Design review of a nanobody against a cystatin domain-containing protein

The starting design was a 118-residue nanobody (VHH) modelled against a cystatin domain-containing protein from the IRL clade. All structures and binding outcomes described here were computational predictions, and none was measured.

Target sequence, possibly one domain of the protein: MKFQSIVFLIVVMLASTDKNQAIPPEGGSSNNVSDPHVIDIANFAVTEFNKGNILLLKLKLVKVIKAESQVLVGGFVNNQLTISASQRFNYDIHKYEAVVLEKPSEQFRNLTSFKRVHD

Starting nanobody: QVQLVESGGGLVQAGGSLRLSCVVSGSISNIIMMGWYRQAPGKQRELVAAIFSSGITYYVDSVKGRFTISKDNAKKTVYLQMNSLKPEDTADYFCNLQYQRGRLRSVWGQGTQVTVSS

Predicted structure:
């Protein structure tokens, strides 16, 4: 299994102070938002969110704004994404935070959190 | 400093049950996950079960349906209920805690031995 060493979670705290972050936080790492794997995780998050919602509340991914991941003991990876998505009904675009837990060796994925962020 | 103390291991006949406990001491913030791992002689330590702050649990295939991980936040304790034990479950069992305190931190307990006789 190929896995970039990625250092995370202070990034959740740093998302509130993300300007001028000079040193990546230990335990988490910033990922390239254009990386196909990051985009795949973002699509997974939106798809899973939509499964629990009626058509009028369903979302369409617009872009990934920020992507960070944290390697955990046991071969888990905790992915934190900030995305923009449009509501299908009215086309409004809003920001969301999504957390996707992975265990890549088992092809395991789970959407653990999905919430709207104040603009 | 955060410390983990496991207990509840012992000798048991195949088909029997044990409940392992992992007590967390010290000041803890931002727990990410807790888990049970095991190591048989001459083998690498392997994941058995994990419980995440979200409440999501994960089990390796060899223990699904037989083992249950749970936690009691008031007692700062994580449990592993082991039912229908097999000789292949014989190992040293370790608790692990990952939490955020500035940086991501990982703490291991000392282990508790489980021996399953046929």

Numbering is sequential along each chain and follows no antibody scheme. The nanobody lay across several target strands and the loop holding V73 and G74. Its framework Y37 and CDR3 Q98 hydrogen-bonded to the backbone of target V73, with framework W108 against the same residue. Target F76 was surrounded by binder M33, L47, A50, F52 and Y58, while target L72 met binder I32, M33, Q98 and L104. CDR2 extended toward target F108, N110 and T112, and binder Q100 hydrogen-bonded to target Q70.

Each trial modified the parent sequence, meaning the best design up to that point, and was compared with it.

Trial 1 combined M33L in CDR1 with S54N in CDR2, and predicted binding went up. Binder M33 had touched target L72 and F76, whereas leucine kept only F76. Binder S54 had just grazed target T112, but the longer asparagine rested against it and hydrogen-bonded to target N110 and the L111 backbone. The pose shifted, bringing binder I32 to target N78 and binder F52 to target F108 and N110. The new hydrogen bonds were a plausible cause, though neither substitution was tested alone. Both entered the parent sequence.

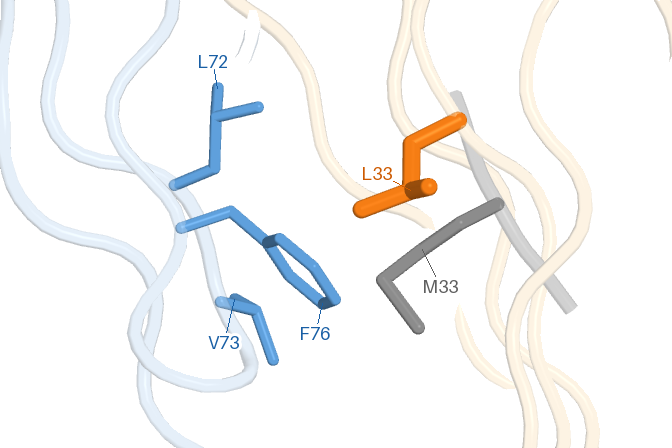
M33L beside target L72, V73 and F76, with the old side chain gray, the new one orange and target residues blue. These views use one predicted model apiece and draw its polar contacts as dashes; the discussion ignores those that don't recur across predictions.

Trial 2 paired I32T with L33A in CDR1, and binding was expected to fall far below that of the parent sequence. Binder I32 had lain against target N78 and L33 against target F76. The variant could not be placed reliably. Shrinking both side chains probably removed too much nonpolar surface, and the pair was dropped.

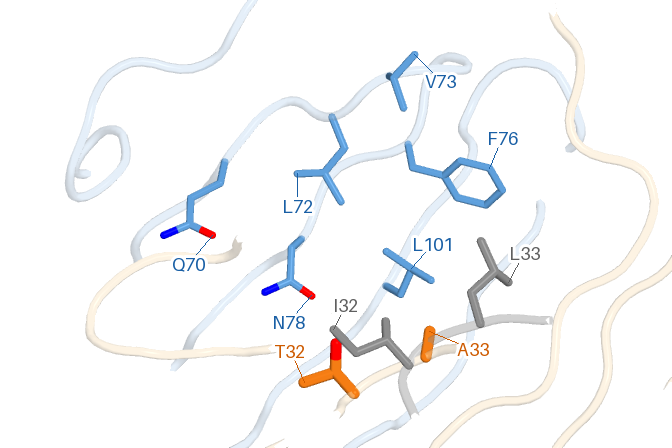
I32T and L33A near target L72, F76 and N78.

In trial 3, N96L in CDR3 lowered predicted binding sharply. Binder N96 had made only glancing contact with target V73, and the leucine variant had no dependable pose. So light a contact did not explain the loss, although the asparagine may have supported the nanobody's own loop structure.

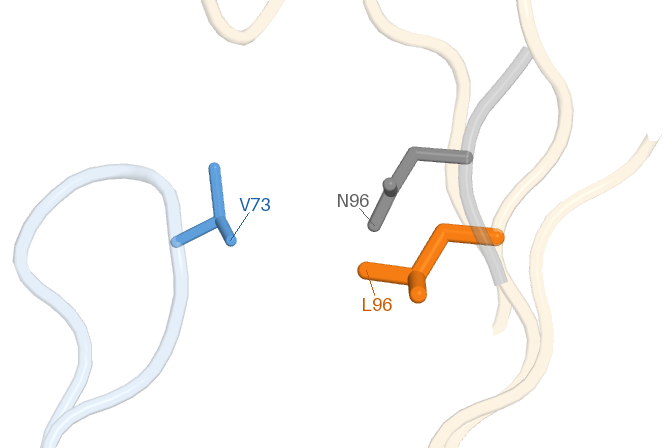
N96L beside target V73.

Trial 4, with Y58P in CDR2 and Q98F in CDR3, looked like a large step backward in the model. Binder Y58 had covered target F76, K103 and F108, while Q98 had touched target L72 and hydrogen-bonded to the V73 backbone. No convincing complex emerged. Proline removes the ring and can disrupt a strand, and phenylalanine has no amide for hydrogen bonding, so either could have been responsible.

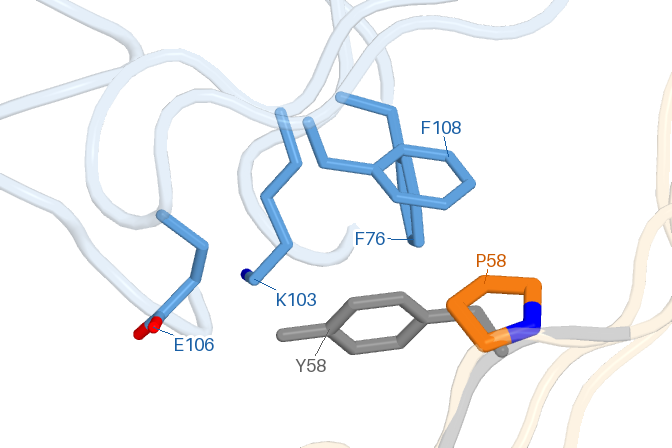
Y58P with target F76, K103, E106 and F108, the variant laid onto the earlier design's pose.

Trial 5 made N54T and I56F in CDR2, and predicted binding went down. Threonine lost the hydrogen bonds from binder N54 to target N110 and L111 and only brushed T112. Phenylalanine reached target L101, F108 and T112 as well as N110, which isoleucine had already touched. Elsewhere, binder I32, L33 and F52 lost contact with target N78, F76 and N110, respectively. The ring's wider reach apparently did not offset these losses, and neither substitution was kept.

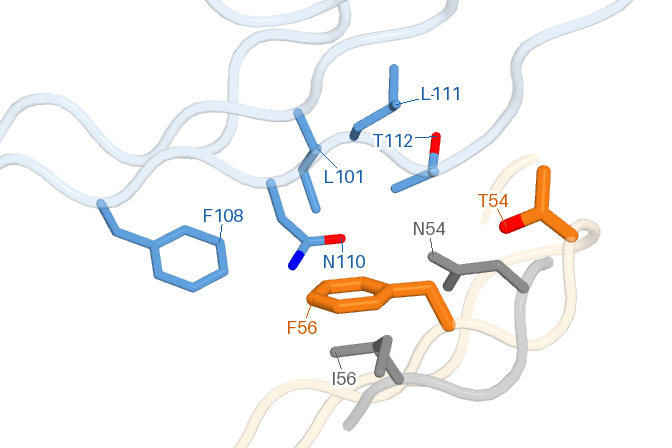
I56F and N54T among target L101, F108, N110, L111 and T112.

With S53R in CDR2, trial 6 was expected to bind less well than the parent sequence. Binder S53 had skimmed target T112, and arginine found no consistent partner. It added a long, charged side chain for no evident return, though the contacts gave no firmer reason for the decline.

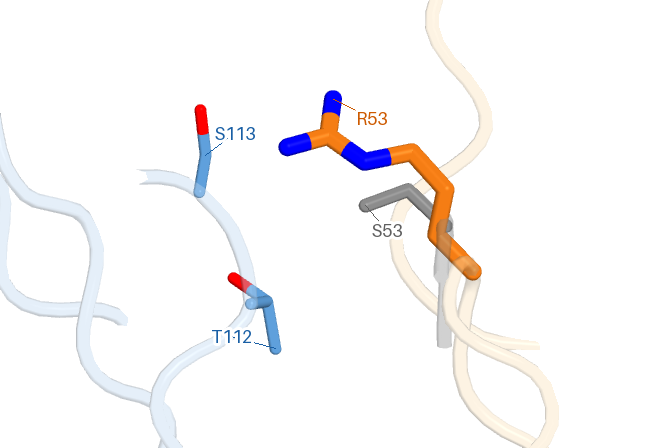
S53R near target T112 and S113.

In trial 7, A50M in CDR2 greatly reduced predicted binding. Binder A50 had sat directly against target F76, and with methionine the pose became uncertain. Alanine's small methyl group probably left room for the target's ring that a longer side chain would have taken up.

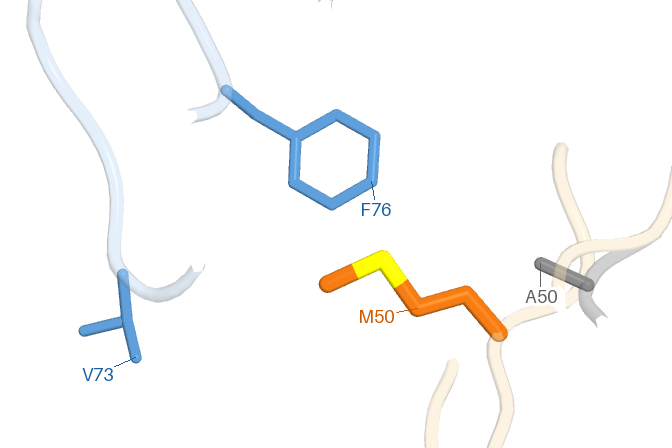
A50M beside target V73 and F76.

Trial 8 tested Y58I alone, which the model judged a major setback. The parent's tyrosine had spanned target F76, K103 and F108, whereas the isoleucine variant had no trustworthy placement. Hydrophobicity alone seemed insufficient here. A broad, flat ring probably suited the two target phenylalanines and the lysine's aliphatic stem better than a short branched chain.

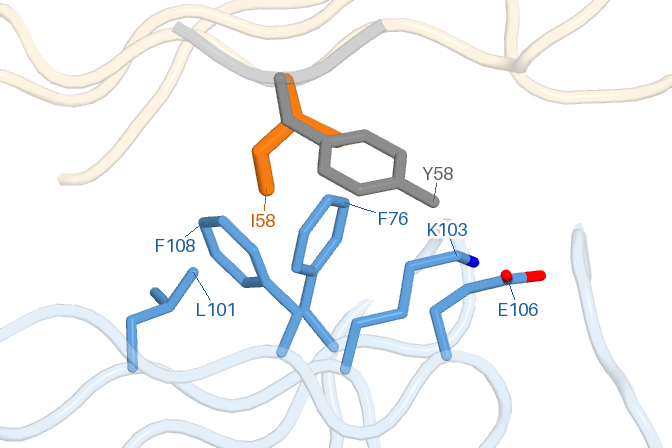
Y58I with target F76, K103 and F108, the variant overlaid on the earlier design's pose.

Trial 9 combined L33V in CDR1 with F52V in CDR2, and predicted binding dropped steeply. Binder L33 had touched target F76, and F52 had lain across target F76, L101, F108, N110 and T112. The model could not settle on a complex. Valine may have been too short at either position or both.

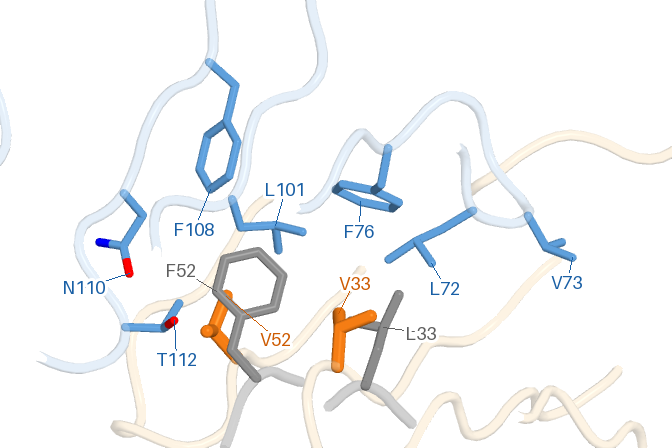
F52V and L33V near target F76, L101, F108, N110 and T112.

For trial 10, with S53K in CDR2 and L104V in CDR3, binding was expected to stay about level. Lysine gave up serine's faint contact with target T112 and found no lasting replacement. Valine kept leucine's contact with target L72 and added Q70. Binder I32 also gained target L72, while binder Q100 lost its hydrogen bond to target Q70. These changes may have balanced out, and the parent sequence was retained.

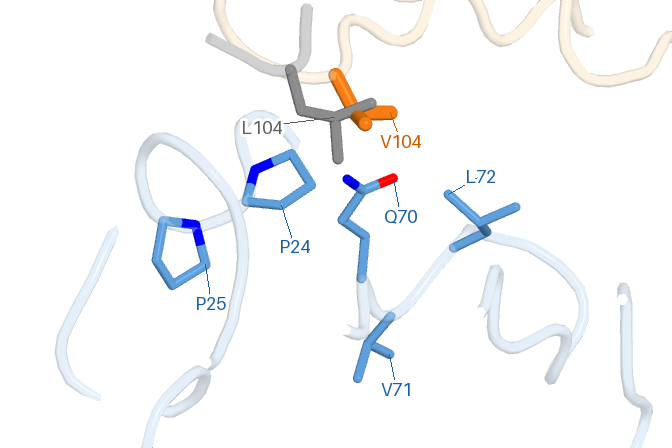
L104V beside target Q70, V71 and L72.

In trial 11, F52L in CDR2 raised predicted binding. Leucine gave up the phenylalanine's contact with target F76 but kept L101, F108, N110 and T112, and binder Y58 gained a contact with target E106. An aromatic ring was evidently unnecessary here, and a somewhat smaller hydrophobic side chain may have let CDR2 sit more comfortably. F52L joined the parent sequence.

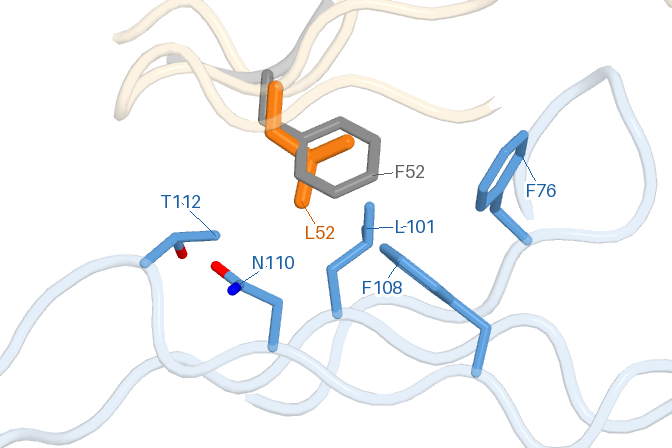
F52L among target F76, L101, F108, N110 and T112.

Trial 12, I56L in CDR2, came out as a large predicted loss. Binder I56 had touched target N110, and leucine kept that contact and added F108, so the contacts did not account for the result. One possibility was that branching next to the backbone, which isoleucine has and leucine lacks, helped hold CDR2 in shape. The substitution was discarded.

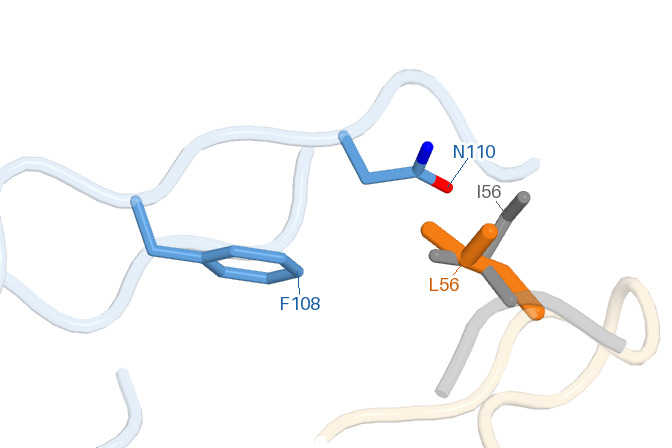
I56L beside target F108 and N110.

Trial 13 paired L52D in CDR2 with Q98N in CDR3, and predicted binding went far down. Binder L52 had rested on target L101, F108, N110 and T112, and Q98 had hydrogen-bonded to the target V73 backbone. The variant yielded no credible pose. Aspartate would have put a charge against a partly hydrophobic patch, and asparagine may have been too short to reach the backbone, but their effects could not be separated.

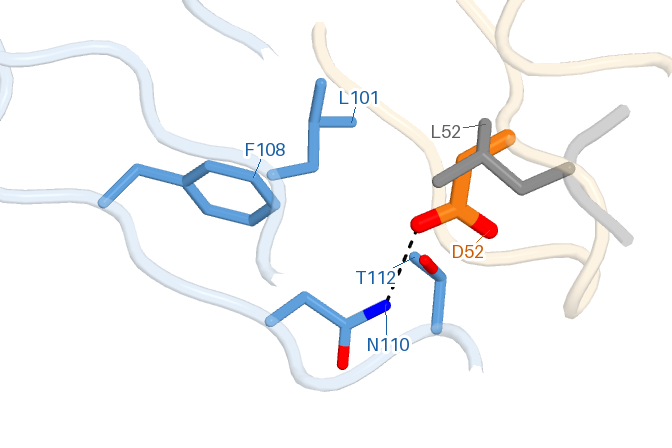
L52D near target L101, F108, N110 and T112.

Trial 14 restored the original serine with N54S, and binding was expected to decrease greatly. Binder N54 had hydrogen-bonded to target N110 and the L111 backbone while leaning on T112. Without it, the nanobody's position was no longer well defined. This single substitution supported the inference that the amide's reach and hydrogen bonds anchored CDR2, consistent with the earlier threonine variant.

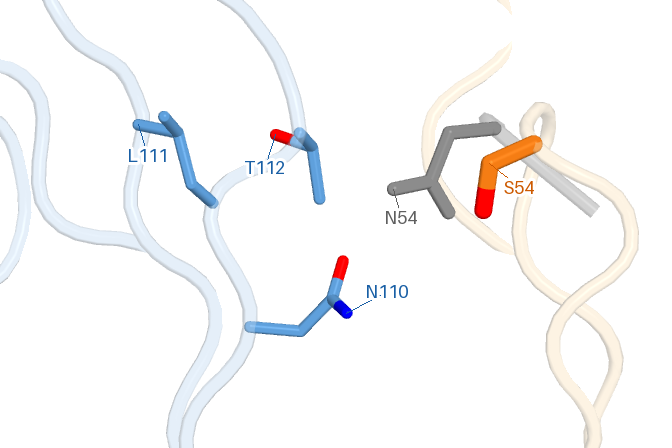
N54S beside target N110, L111 and T112.

In trial 15, R103N in CDR3 kept predicted binding roughly steady. Binder R103 had formed a salt bridge with target E26, and asparagine made no persistent contact. The bridge apparently contributed little, as is common for charge pairs exposed to water. The parent sequence kept its arginine.

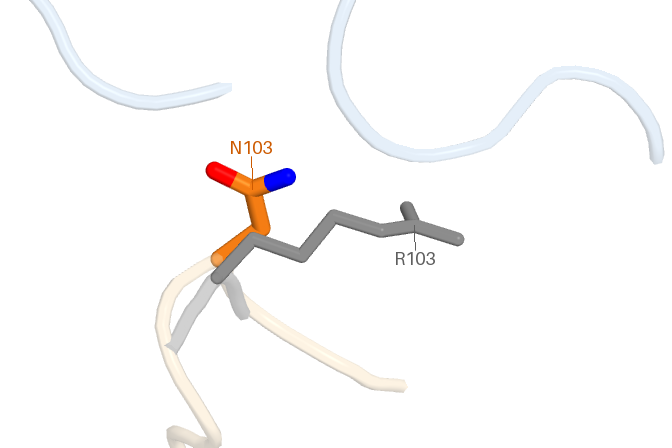
R103N with the old binder laid onto the new pose and no target residue close enough to be drawn.

Trial 16, I56V in CDR2, looked like an improvement in the model. Valine touched target N110 just as isoleucine had, so the contacts offered no explanation. It kept the branch next to the backbone with less bulk, which may have suited the position better than leucine or phenylalanine. I56V was carried into the parent sequence.

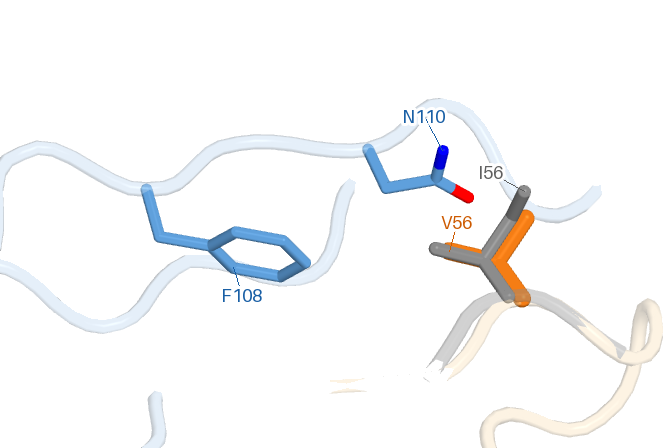
I56V beside target F108 and N110.

Trial 17 made N96V and Q98D in CDR3, and predicted binding fell heavily. Binder N96 had been at the fringe of target V73, while Q98 had touched L72 and V73 and hydrogen-bonded to the V73 backbone. No reliable arrangement was found. Aspartate is shorter than glutamine and, when charged, cannot donate a hydrogen bond. However, a hydrophobic residue at 96 had already fared badly alone, so either substitution could have caused the loss.

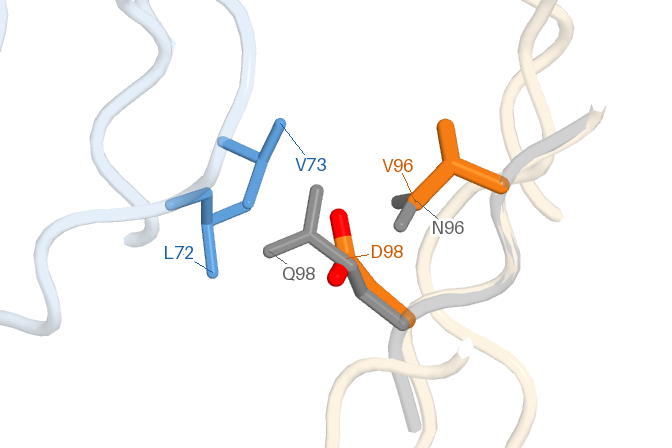
Q98D and N96V near target L72 and V73, the variant laid onto the earlier design's pose.

With Y58R in CDR2 and Q100H in CDR3, trial 18 was expected to bind far less well than the parent sequence. Binder Y58 had covered target F76, K103 and F108, and Q100 had hydrogen-bonded to target Q70 and Q80. The variant's pose was unresolved. Arginine removed the ring and may have been repelled by target K103, while the role of the histidine remained unknown. Neither was adopted.

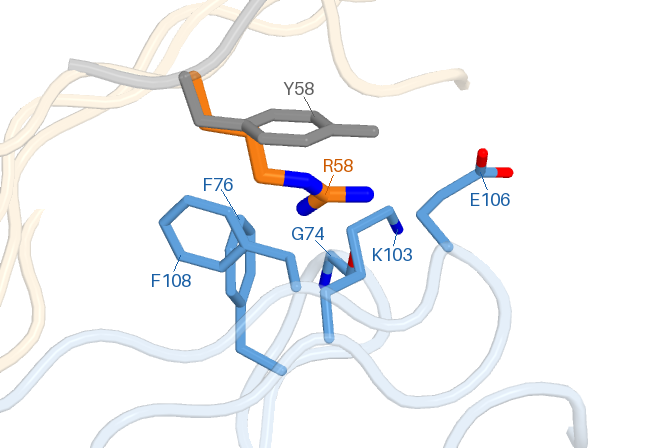
Y58R with target F76, K103, E106 and F108, the variant overlaid on the earlier design's pose.

The best design overall was the one from trial 16, carrying M33L, F52L, S54N and I56V. It was predicted to bind far better than the starting nanobody, and its interface was modelled with confidence.

Final nanobody: QVQLVESGGGLVQAGGSLRLSCVVSGSISNIILMGWYRQAPGKQRELVAAILSNGVTYYVDSVKGRFTISKDNAKKTVYLQMNSLKPEDTADYFCNLQYQRGRLRSVWGQGTQVTVSS

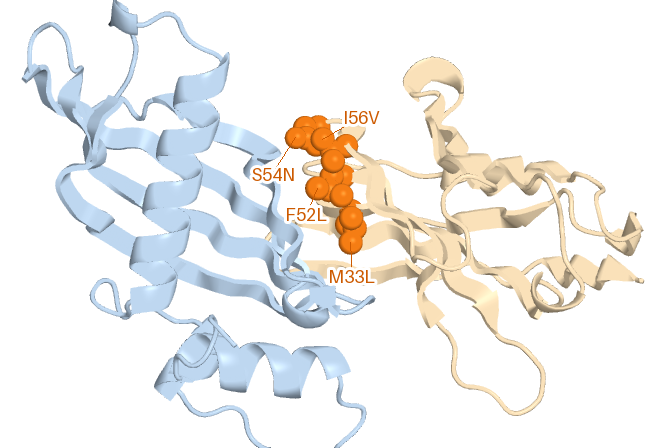
The whole final complex, with the target pale blue, the binder pale orange and side chains that differ from the start as orange spheres.

The predictions favored a close hydrophobic fit around target F76, flanked by hydrogen bonds to the target backbone. Binder L33, L47, A50 and Y58 enclosed that ring, with a small side chain preferred at 50 and tyrosine preferred over every replacement tried at 58. Toward target L101, F108, N110 and T112, the preferred CDR2 had a medium-sized hydrophobic leucine at 52, an asparagine at 54 to bond with N110 and the L111 backbone, and a compact valine at 56.

At target L72 and V73, the favored design kept binder Y37 and Q98 as backbone hydrogen-bond partners, with L104 and W108 packed alongside and Q100 bonded to target Q70 and Q80. Every variant that altered Q98 fared badly, though each carried a second substitution. Binder R103 appeared dispensable, while the framework contacts went untested.

The predictions argued against methionine at binder position 50, serine at 54, leucine at 56, arginine at 53 and hydrophobic replacements for N96. Less directly, because the evidence came from paired substitutions, they also argued against shortening L33 or putting valine or aspartate at 52. Reaching more target residues did not by itself improve predicted binding, and the gains at 52 and 56 both came from slightly smaller side chains.